# Designing a nanobody against a phage tail assembly protein

The target is a phage tail assembly protein, or possibly one domain of it.

Target sequence: MENKKQNTAAEESGNIFAVAEKQDEATANDGVFTLHLTRPLEHEGKSYSDLTFDFDSLSGSDSLAIERELQMLGHTVIVANFDSEYLIRVCVKACTEPLGIDALGKLSIRDFNRLRNTVRGFLSRKE

Starting nanobody: DVQLQASGGGSVQAGGSLRLSCVASQNILIFLFMGWYRQVPGSQRERVALIKGDGTVYAGSVEGRFTISRDNAKNSIYLQMNNLKPEDSAVYYCRAYRGRSYWGQGTQVTVSS

In silico complex, binder last:
Amino acid sequence: MENKKQNTAAEESGNIFAVAEKQDEATANDGVFTLHLTRPLEHEGKSYSDLTFDFDSLSGSDSLAIERELQMLGHTVIVANFDSEYLIRVCVKACTEPLGIDALGKLSIRDFNRLRNTVRGFLSRKE
Amino acid sequence: DVQLQASGGGSVQAGGSLRLSCVASQNILIFLFMGWYRQVPGSQRERVALIKGDGTVYAGSVEGRFTISRDNAKNSIYLQMNNLKPEDSAVYYCRAYRGRSYWGQGTQVTVSS
Repeated sequence: MENKKQNTAAEESGNIFAVAEKQDEATANDGVFTLHLTRPLEHEGKSYSDLTFDFDSLSGSDSLAIERELQMLGHTVIVANFDSEYLIRVCVKACTEPLGIDALGKLSIRDFNRLRNTVRGFLSRKE
Repeated sequence: DVQLQASGGGSVQAGGSLRLSCVASQNILIFLFMGWYRQVPGSQRERVALIKGDGTVYAGSVEGRFTISRDNAKNSIYLQMNNLKPEDSAVYYCRAYRGRSYWGQGTQVTVSS
């Protein structure tokens, strides 16, 4: 018990929360974010336990396309970084899986808020 | 408005091949992703293959037998279906996504044993 070879497992267990938080922050800083879901997303016969978003793959053209889409839906974007309809559509474009708004809308509210906060942080960075 | 026209279905014996086509009324470069779904009466529509950027995703039941492709000049996507099985019999629908999903009317595929 005291000198078991499970020290490695205990070390990893003991840092699970700290490691997860560091991964989220570091991934967001690289423009790539992996969201480890608190519950699986079930969509079109597939179950996702995590989702990856490549925000650096997007350009200003993507931002303008999102605003055009929202305008056609009767939604005016005033402050993009605080507009949830805009932010979630950034995530749809950045998602490495072919998942639309209907799929991301199935996320738990906790996971949805984690995603929204991350993309807002990415868009607000000055680096 | 976006319109999608699927075609190329038909009847074929098991082991045979078919090629489905889906032609969009607009430049397909405006869509975030496109793909193929299928539905047997009384069941939910099932994802078969999707293309997004340079990546593709296939259902496990069709991987290695079906190939999705895109021809931007013809505003079309295709589904090459090889080594068809009776369980592949369904109505096949094309899908295009841009802010919402747009669906074609479907084309029937029937595979006899």

The site on the target comprises helical residues E69, V92, K93, I101 and D102, strand residues H43, K46 and Y48, and loop residues E44 and C95 through G100. Numbering is sequential along each chain, with no antibody scheme applied.

All structures and binding outcomes here are computed, and none is measured. Each step makes substitutions in the baseline, the best nanobody so far.

## Step 1: L32D

Problem: The starting nanobody has no reliable pose, so its CDR1 residue L32 has no known partners. What does aspartate do here?

Solution: The calculation strongly favors L32D, which becomes the baseline. A pose emerges with D32 against target V92 and G100, hydrogen bonded to the I101 backbone. That bond may help settle the pose, despite the like charges of target E69 and D102 nearby.

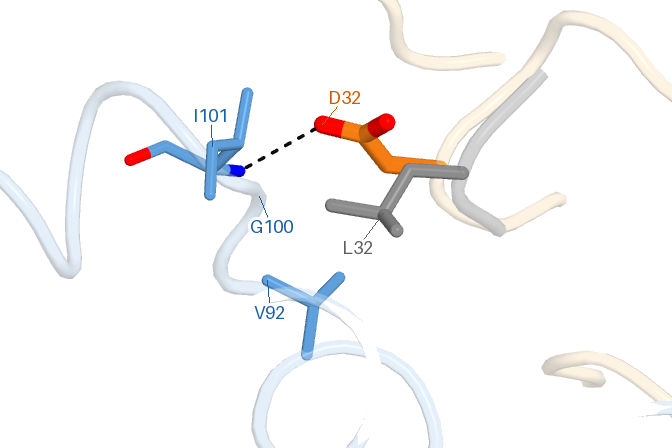
L32D near target V92, G100 and I101, with the old binder laid onto the new pose; old side chains are gray, new ones orange and target residues blue. Each close-up shows one of several predicted models, with close polar atoms joined by dashes; the text counts only contacts that most of the models share.

## Step 2: G53W

Problem: G53 in CDR2 only grazes target D62 and K93. How does a large ring fare?

Solution: G53W ranks lower and is dropped. The tryptophan rests on target S61 in a different pose, suggesting that its bulk does not fit the earlier arrangement.

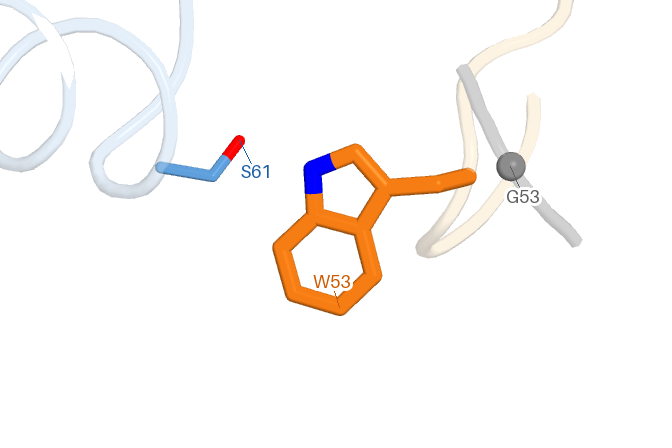
G53W with target S61, the old binder laid onto the new pose.

## Step 3: Y97F

Problem: Y97 in CDR3 lies against target G100 and D102 and hydrogen bonds to H43 and D102. What happens without its hydroxyl?

Solution: The modelled interface deteriorates sharply, leaving no dependable pose, and the baseline stands. At this stage the pose probably relies on the hydroxyl's hydrogen bonds.

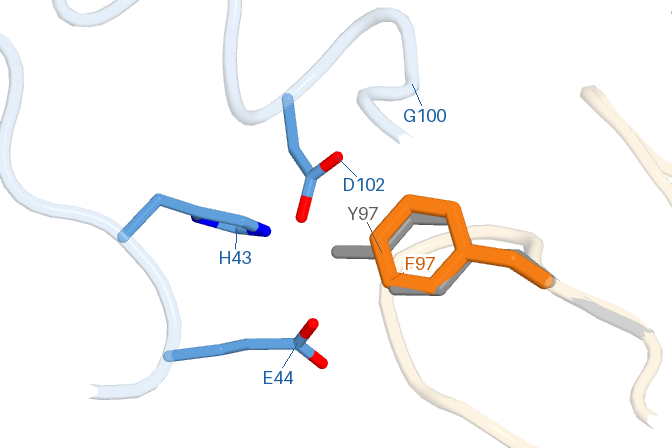
Y97F laid onto the earlier pose, with target H43, E44, G100 and D102.

## Step 4: L50A and V57I

Problem: In CDR2, L50 touches target P98 and V57 touches T96. What follows from shrinking the first and enlarging the second?

Solution: The pair ranks far higher and becomes the baseline. The pose shifts, and both A50 and I57 meet P98. Binder F33 gains contact with target G100. Binder D32 leaves G100, I101 and the repulsive D102 for a salt bridge with K93, although binder R47 approaches the like-charged K46. A better fit around the proline may allow the shift, but neither substitution can be credited alone.

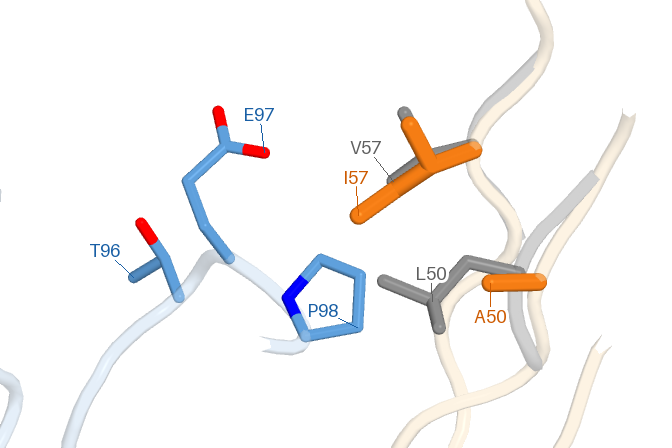
L50A and V57I with target T96, E97 and P98, the old binder laid onto the new pose.

## Step 5: R95I

Problem: R95 in CDR3 forms a salt bridge with target E44. Can a branched hydrocarbon replace it?

Solution: R95I is heavily disfavored by the calculation and is discarded. No convincing pose remains, probably because isoleucine cannot pair with the glutamate's charge.

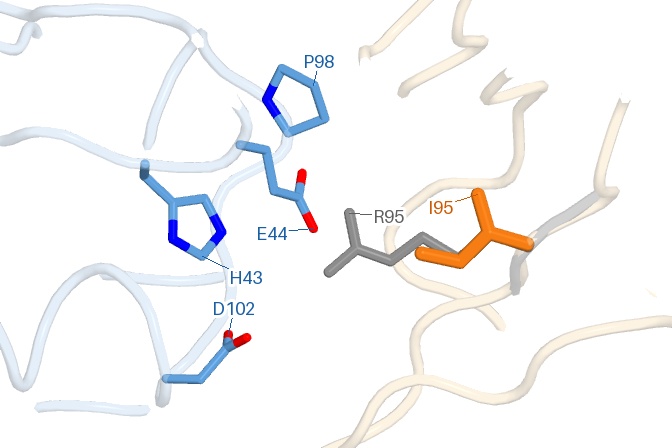
R95I laid onto the earlier pose, with target H43, E44, P98 and D102.

## Step 6: I30V

Problem: I30 in CDR1 makes no lasting contact with the target. Does trimming it matter?

Solution: The ranking is essentially unchanged, so I30 stays. Valine also finds no steady partner, which likely explains the indifference.

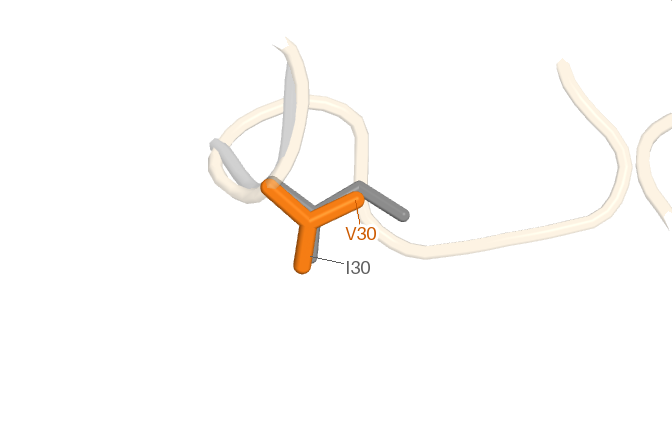
I30V, with no target residue close enough to draw.

## Step 7: R95K and Y97F

Problem: Binder R95 pairs with target E44. Binder Y97 now lies on V92 and G100 and hydrogen bonds to the I101 backbone. How do lysine and phenylalanine compare?

Solution: The variant ranks about level, and the baseline is retained. K95 keeps the salt bridge, F97 covers V92, G100 and I101, and binder Y37 gains contact with E44. Positive charge seems to be what position 95 needs. The hydroxyl that mattered in step 3 appears dispensable in the shifted pose, at least alongside K95.

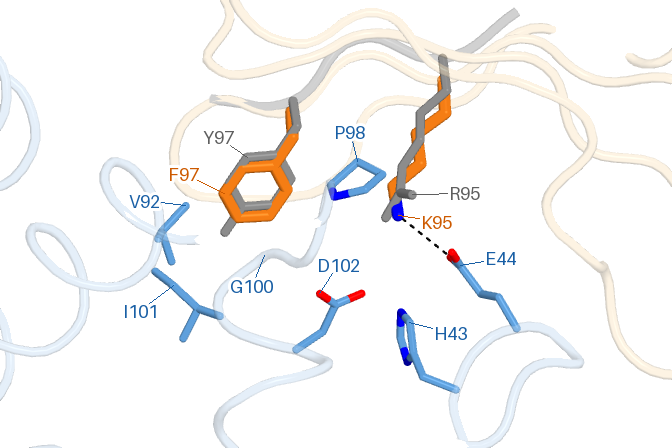
R95K and Y97F with target H43, E44, V92, P98, G100, I101 and D102.

## Step 8: D32Y and F33M

Problem: In CDR1, D32 forms a salt bridge with target K93, while F33 covers P98, L99 and G100. What do tyrosine and methionine bring?

Solution: This pair ranks far lower, gives no trustworthy pose and is set aside. Added bulk at 32 or the missing ring at 33 could be responsible; the step cannot separate them.

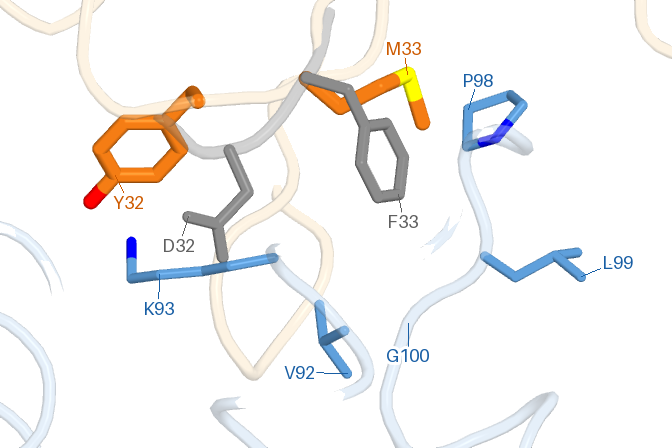
D32Y and F33M laid onto the earlier pose, with target V92, K93, P98, L99 and G100.

## Step 9: G55T

Problem: G55 in CDR2 has no steady target partner. What does adding a side chain change?

Solution: The calculation shows no real preference, and G55 remains. T55 makes no persistent contact either. Binder Y37 picks up contact with target E44, without evident benefit.

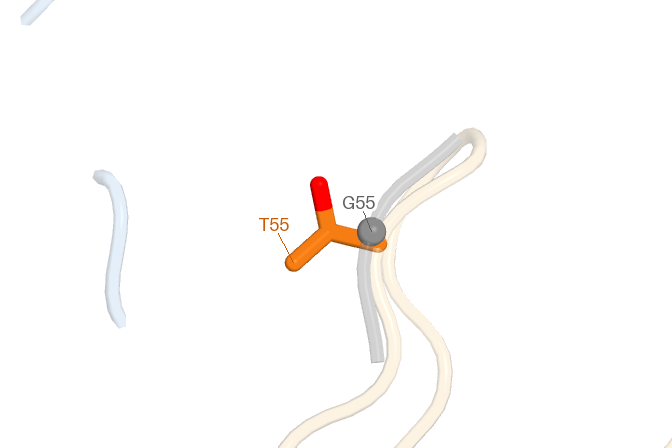
G55T, with no target residue near enough to show.

## Step 10: K52R

Problem: K52 in CDR2 hydrogen bonds to the backbone of target V92, C95 and E97. Is arginine an equivalent?

Solution: The modelled interface deteriorates badly, with no reliable pose, so lysine stays. Its compact ammonium group probably fits among backbone carbonyls in a way that arginine's broad, flat tip cannot, despite the equal charge.

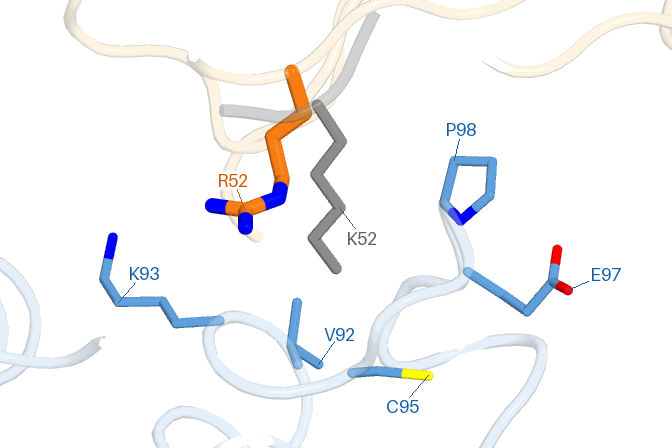
K52R laid onto the earlier pose, with target V92, K93, C95, E97 and P98.

## Step 11: D32L and K52I

Problem: Binder D32 pairs with target K93, and binder K52 bonds to the nearby backbone. What if both become hydrophobic?

Solution: The calculation strongly disfavors the pair, and it is dropped. No pose is dependable. Neither new side chain can make the old polar contacts, but this step alone cannot apportion the loss.

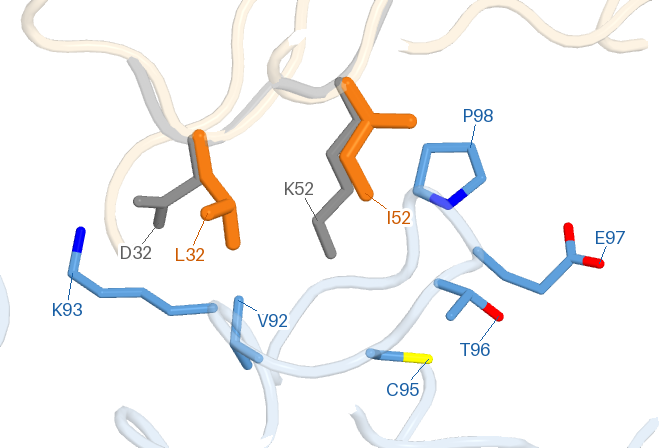
D32L and K52I laid onto the earlier pose, with target V92, K93 and C95 through P98.

## Step 12: F33V and G99L

Problem: Binder F33 lies across target P98, L99 and G100, and the backbone of G99 in CDR3 hydrogen bonds to target E69. How do valine and leucine fare?

Solution: The variant ranks much lower and lacks a credible pose, leaving the baseline in place. Valine may cover too little of the loop, or leucine may crowd a turn that needs glycine.

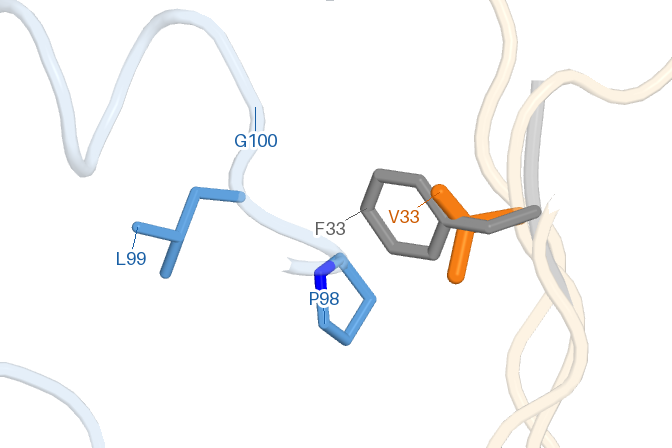
F33V laid onto the earlier pose, with target P98, L99 and G100.

## Step 13: K52I

Problem: Binder K52 bonds to the backbone of target V92, C95 and E97. What does isoleucine do there with D32 intact?

Solution: Again the ranking falls steeply, no pose is reliable, and the baseline holds. K52I alone is enough to account for step 11, presumably because its side chain donates no hydrogen bonds.

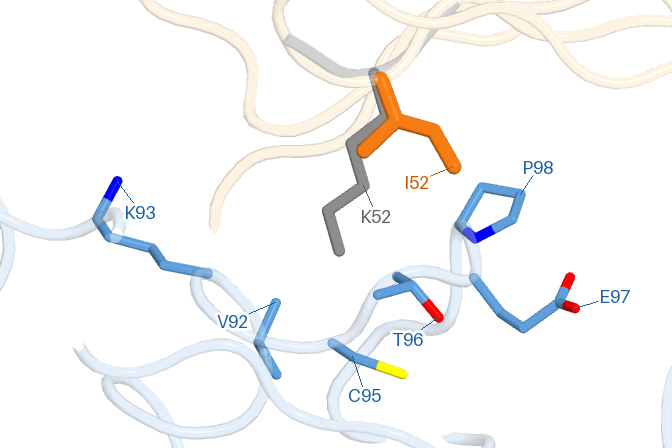
K52I laid onto the earlier pose, with target V92, K93 and C95 through P98.

## Step 14: A50S and Y97W

Problem: Binder A50 touches target P98, and binder Y97 contacts V92, G100 and the I101 backbone. What is the effect of serine and tryptophan?

Solution: The pair ranks lower and is not kept. S50 still meets P98, while W97 lies on G100, I101 and D102, losing V92 and the backbone bond. Binder Y37 gains a hydrogen bond to target E44, but binder R47 loses E97 and P98, and binder G99 loses E69. The larger ring may displace CDR3, though serine could also contribute.

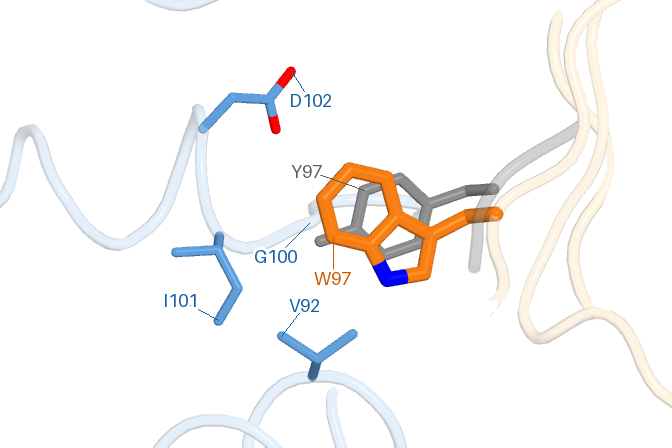
Y97W with target V92, G100, I101 and D102.

## Step 15: D32L and T56G

Problem: Binder D32 forms a salt bridge with target K93, while T56 in CDR2 has no stable contact. How do leucine and glycine compare?

Solution: The ranking barely moves, and the baseline is unchanged. L32 rests on V92 and K93, and G56 finds no partner. Binder Y37 and the R47 backbone gain contacts with target E44, while binder G99 loses E69. These gains may offset the lost salt bridge. Aspartate, so helpful in step 1, appears replaceable in this background.

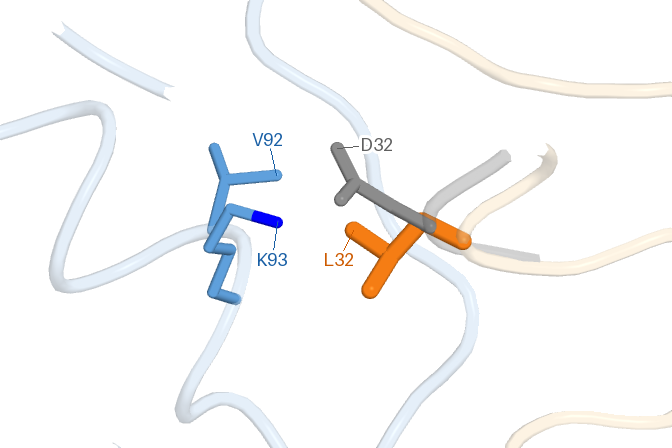
D32L with target V92 and K93.

## Step 16: K52N

Problem: Can asparagine, another hydrogen bond donor, take over binder K52's bonds to the backbone of target V92, C95 and E97?

Solution: K52N is strongly disfavored, yields no convincing pose and is discarded. Asparagine is shorter and neutral. Together with the arginine and isoleucine results, this suggests that lysine's reach, charge and compact tip are needed together.

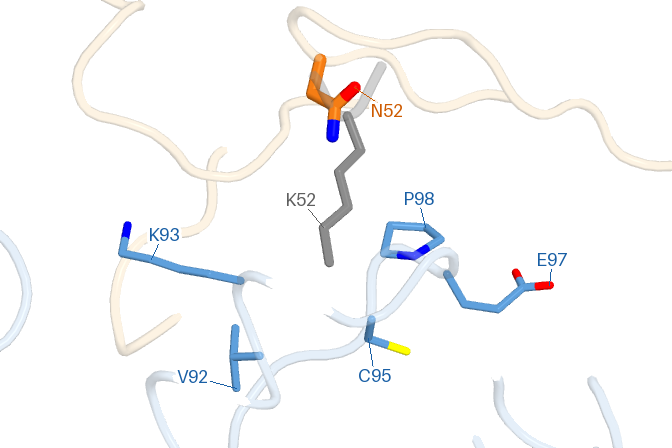
K52N laid onto the earlier pose, with target V92, K93, C95, E97 and P98.

## Step 17: S101Y

Problem: S101 in CDR3 makes no persistent contact with the target. What does tyrosine do in its place?

Solution: The modelled interface improves, and S101Y joins the baseline. Y101 lies against target D102 and hydrogen bonds to it, probably reaching where serine cannot. Binder Y37 now hydrogen bonds to target E44. Binder R47 trades E97 and P98 for a salt bridge with E44 and escapes the like charge of K46, which may also help.

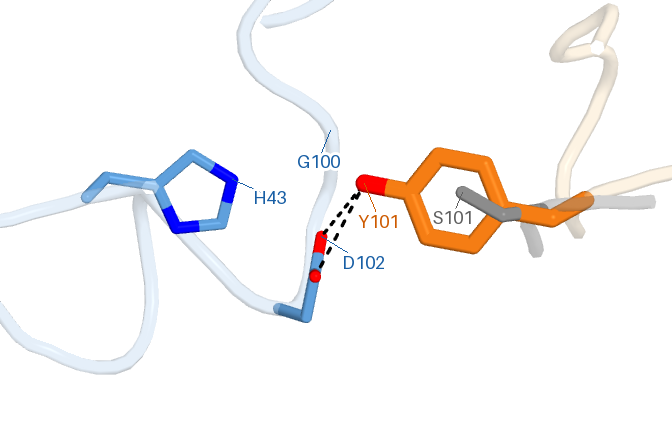
S101Y with target H43, G100 and D102.

## The resulting design

The best design carries L32D, L50A, V57I and S101Y. It ranks far higher than the start and has a confidently predicted interface.

Final sequence: DVQLQASGGGSVQAGGSLRLSCVASQNILIFDFMGWYRQVPGSQRERVAAIKGDGTIYAGSVEGRFTISRDNAKNSIYLQMNNLKPEDSAVYYCRAYRGRYYWGQGTQVTVSS

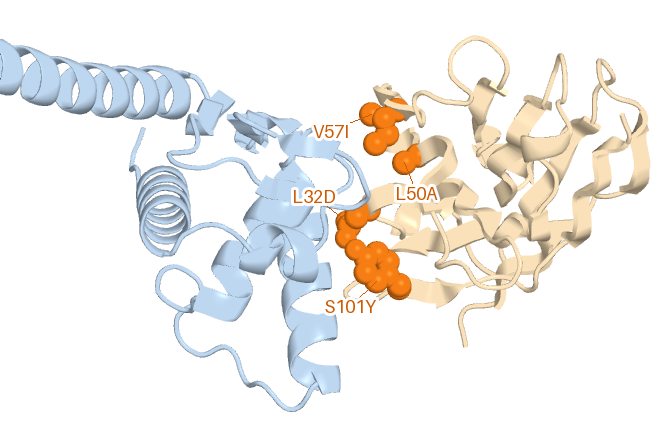
The whole final complex, with the target pale blue, the binder pale orange and side chains that differ from the start as orange spheres.

## What this target wants from a binder

The predictions favor lysine at binder position 52, bonding to the backbone of target V92, C95 and E97. They also favor a positive side chain at 95 facing target E44, supported by framework Y37 and R47. Nonpolar F33, A50 and I57 surround target P98, though their separate contributions are untested.

On the rest of the site, the calculation prefers tyrosine at binder 101 against target D102, and accepts tyrosine or, in the shifted pose with K95, phenylalanine at 97. Binder D32 pairs with target K93, though leucine is tolerated alongside T56G. Binder G99 offers its backbone to target E69. Positions 30, 55 and 56 appear permissive.

The predictions argue against replacing K52, even with arginine, or removing the charge at 95. Tryptophan at 53 is disfavored in the early pose. So are the later pairs D32Y with F33M, F33V with G99L, and A50S with Y97W.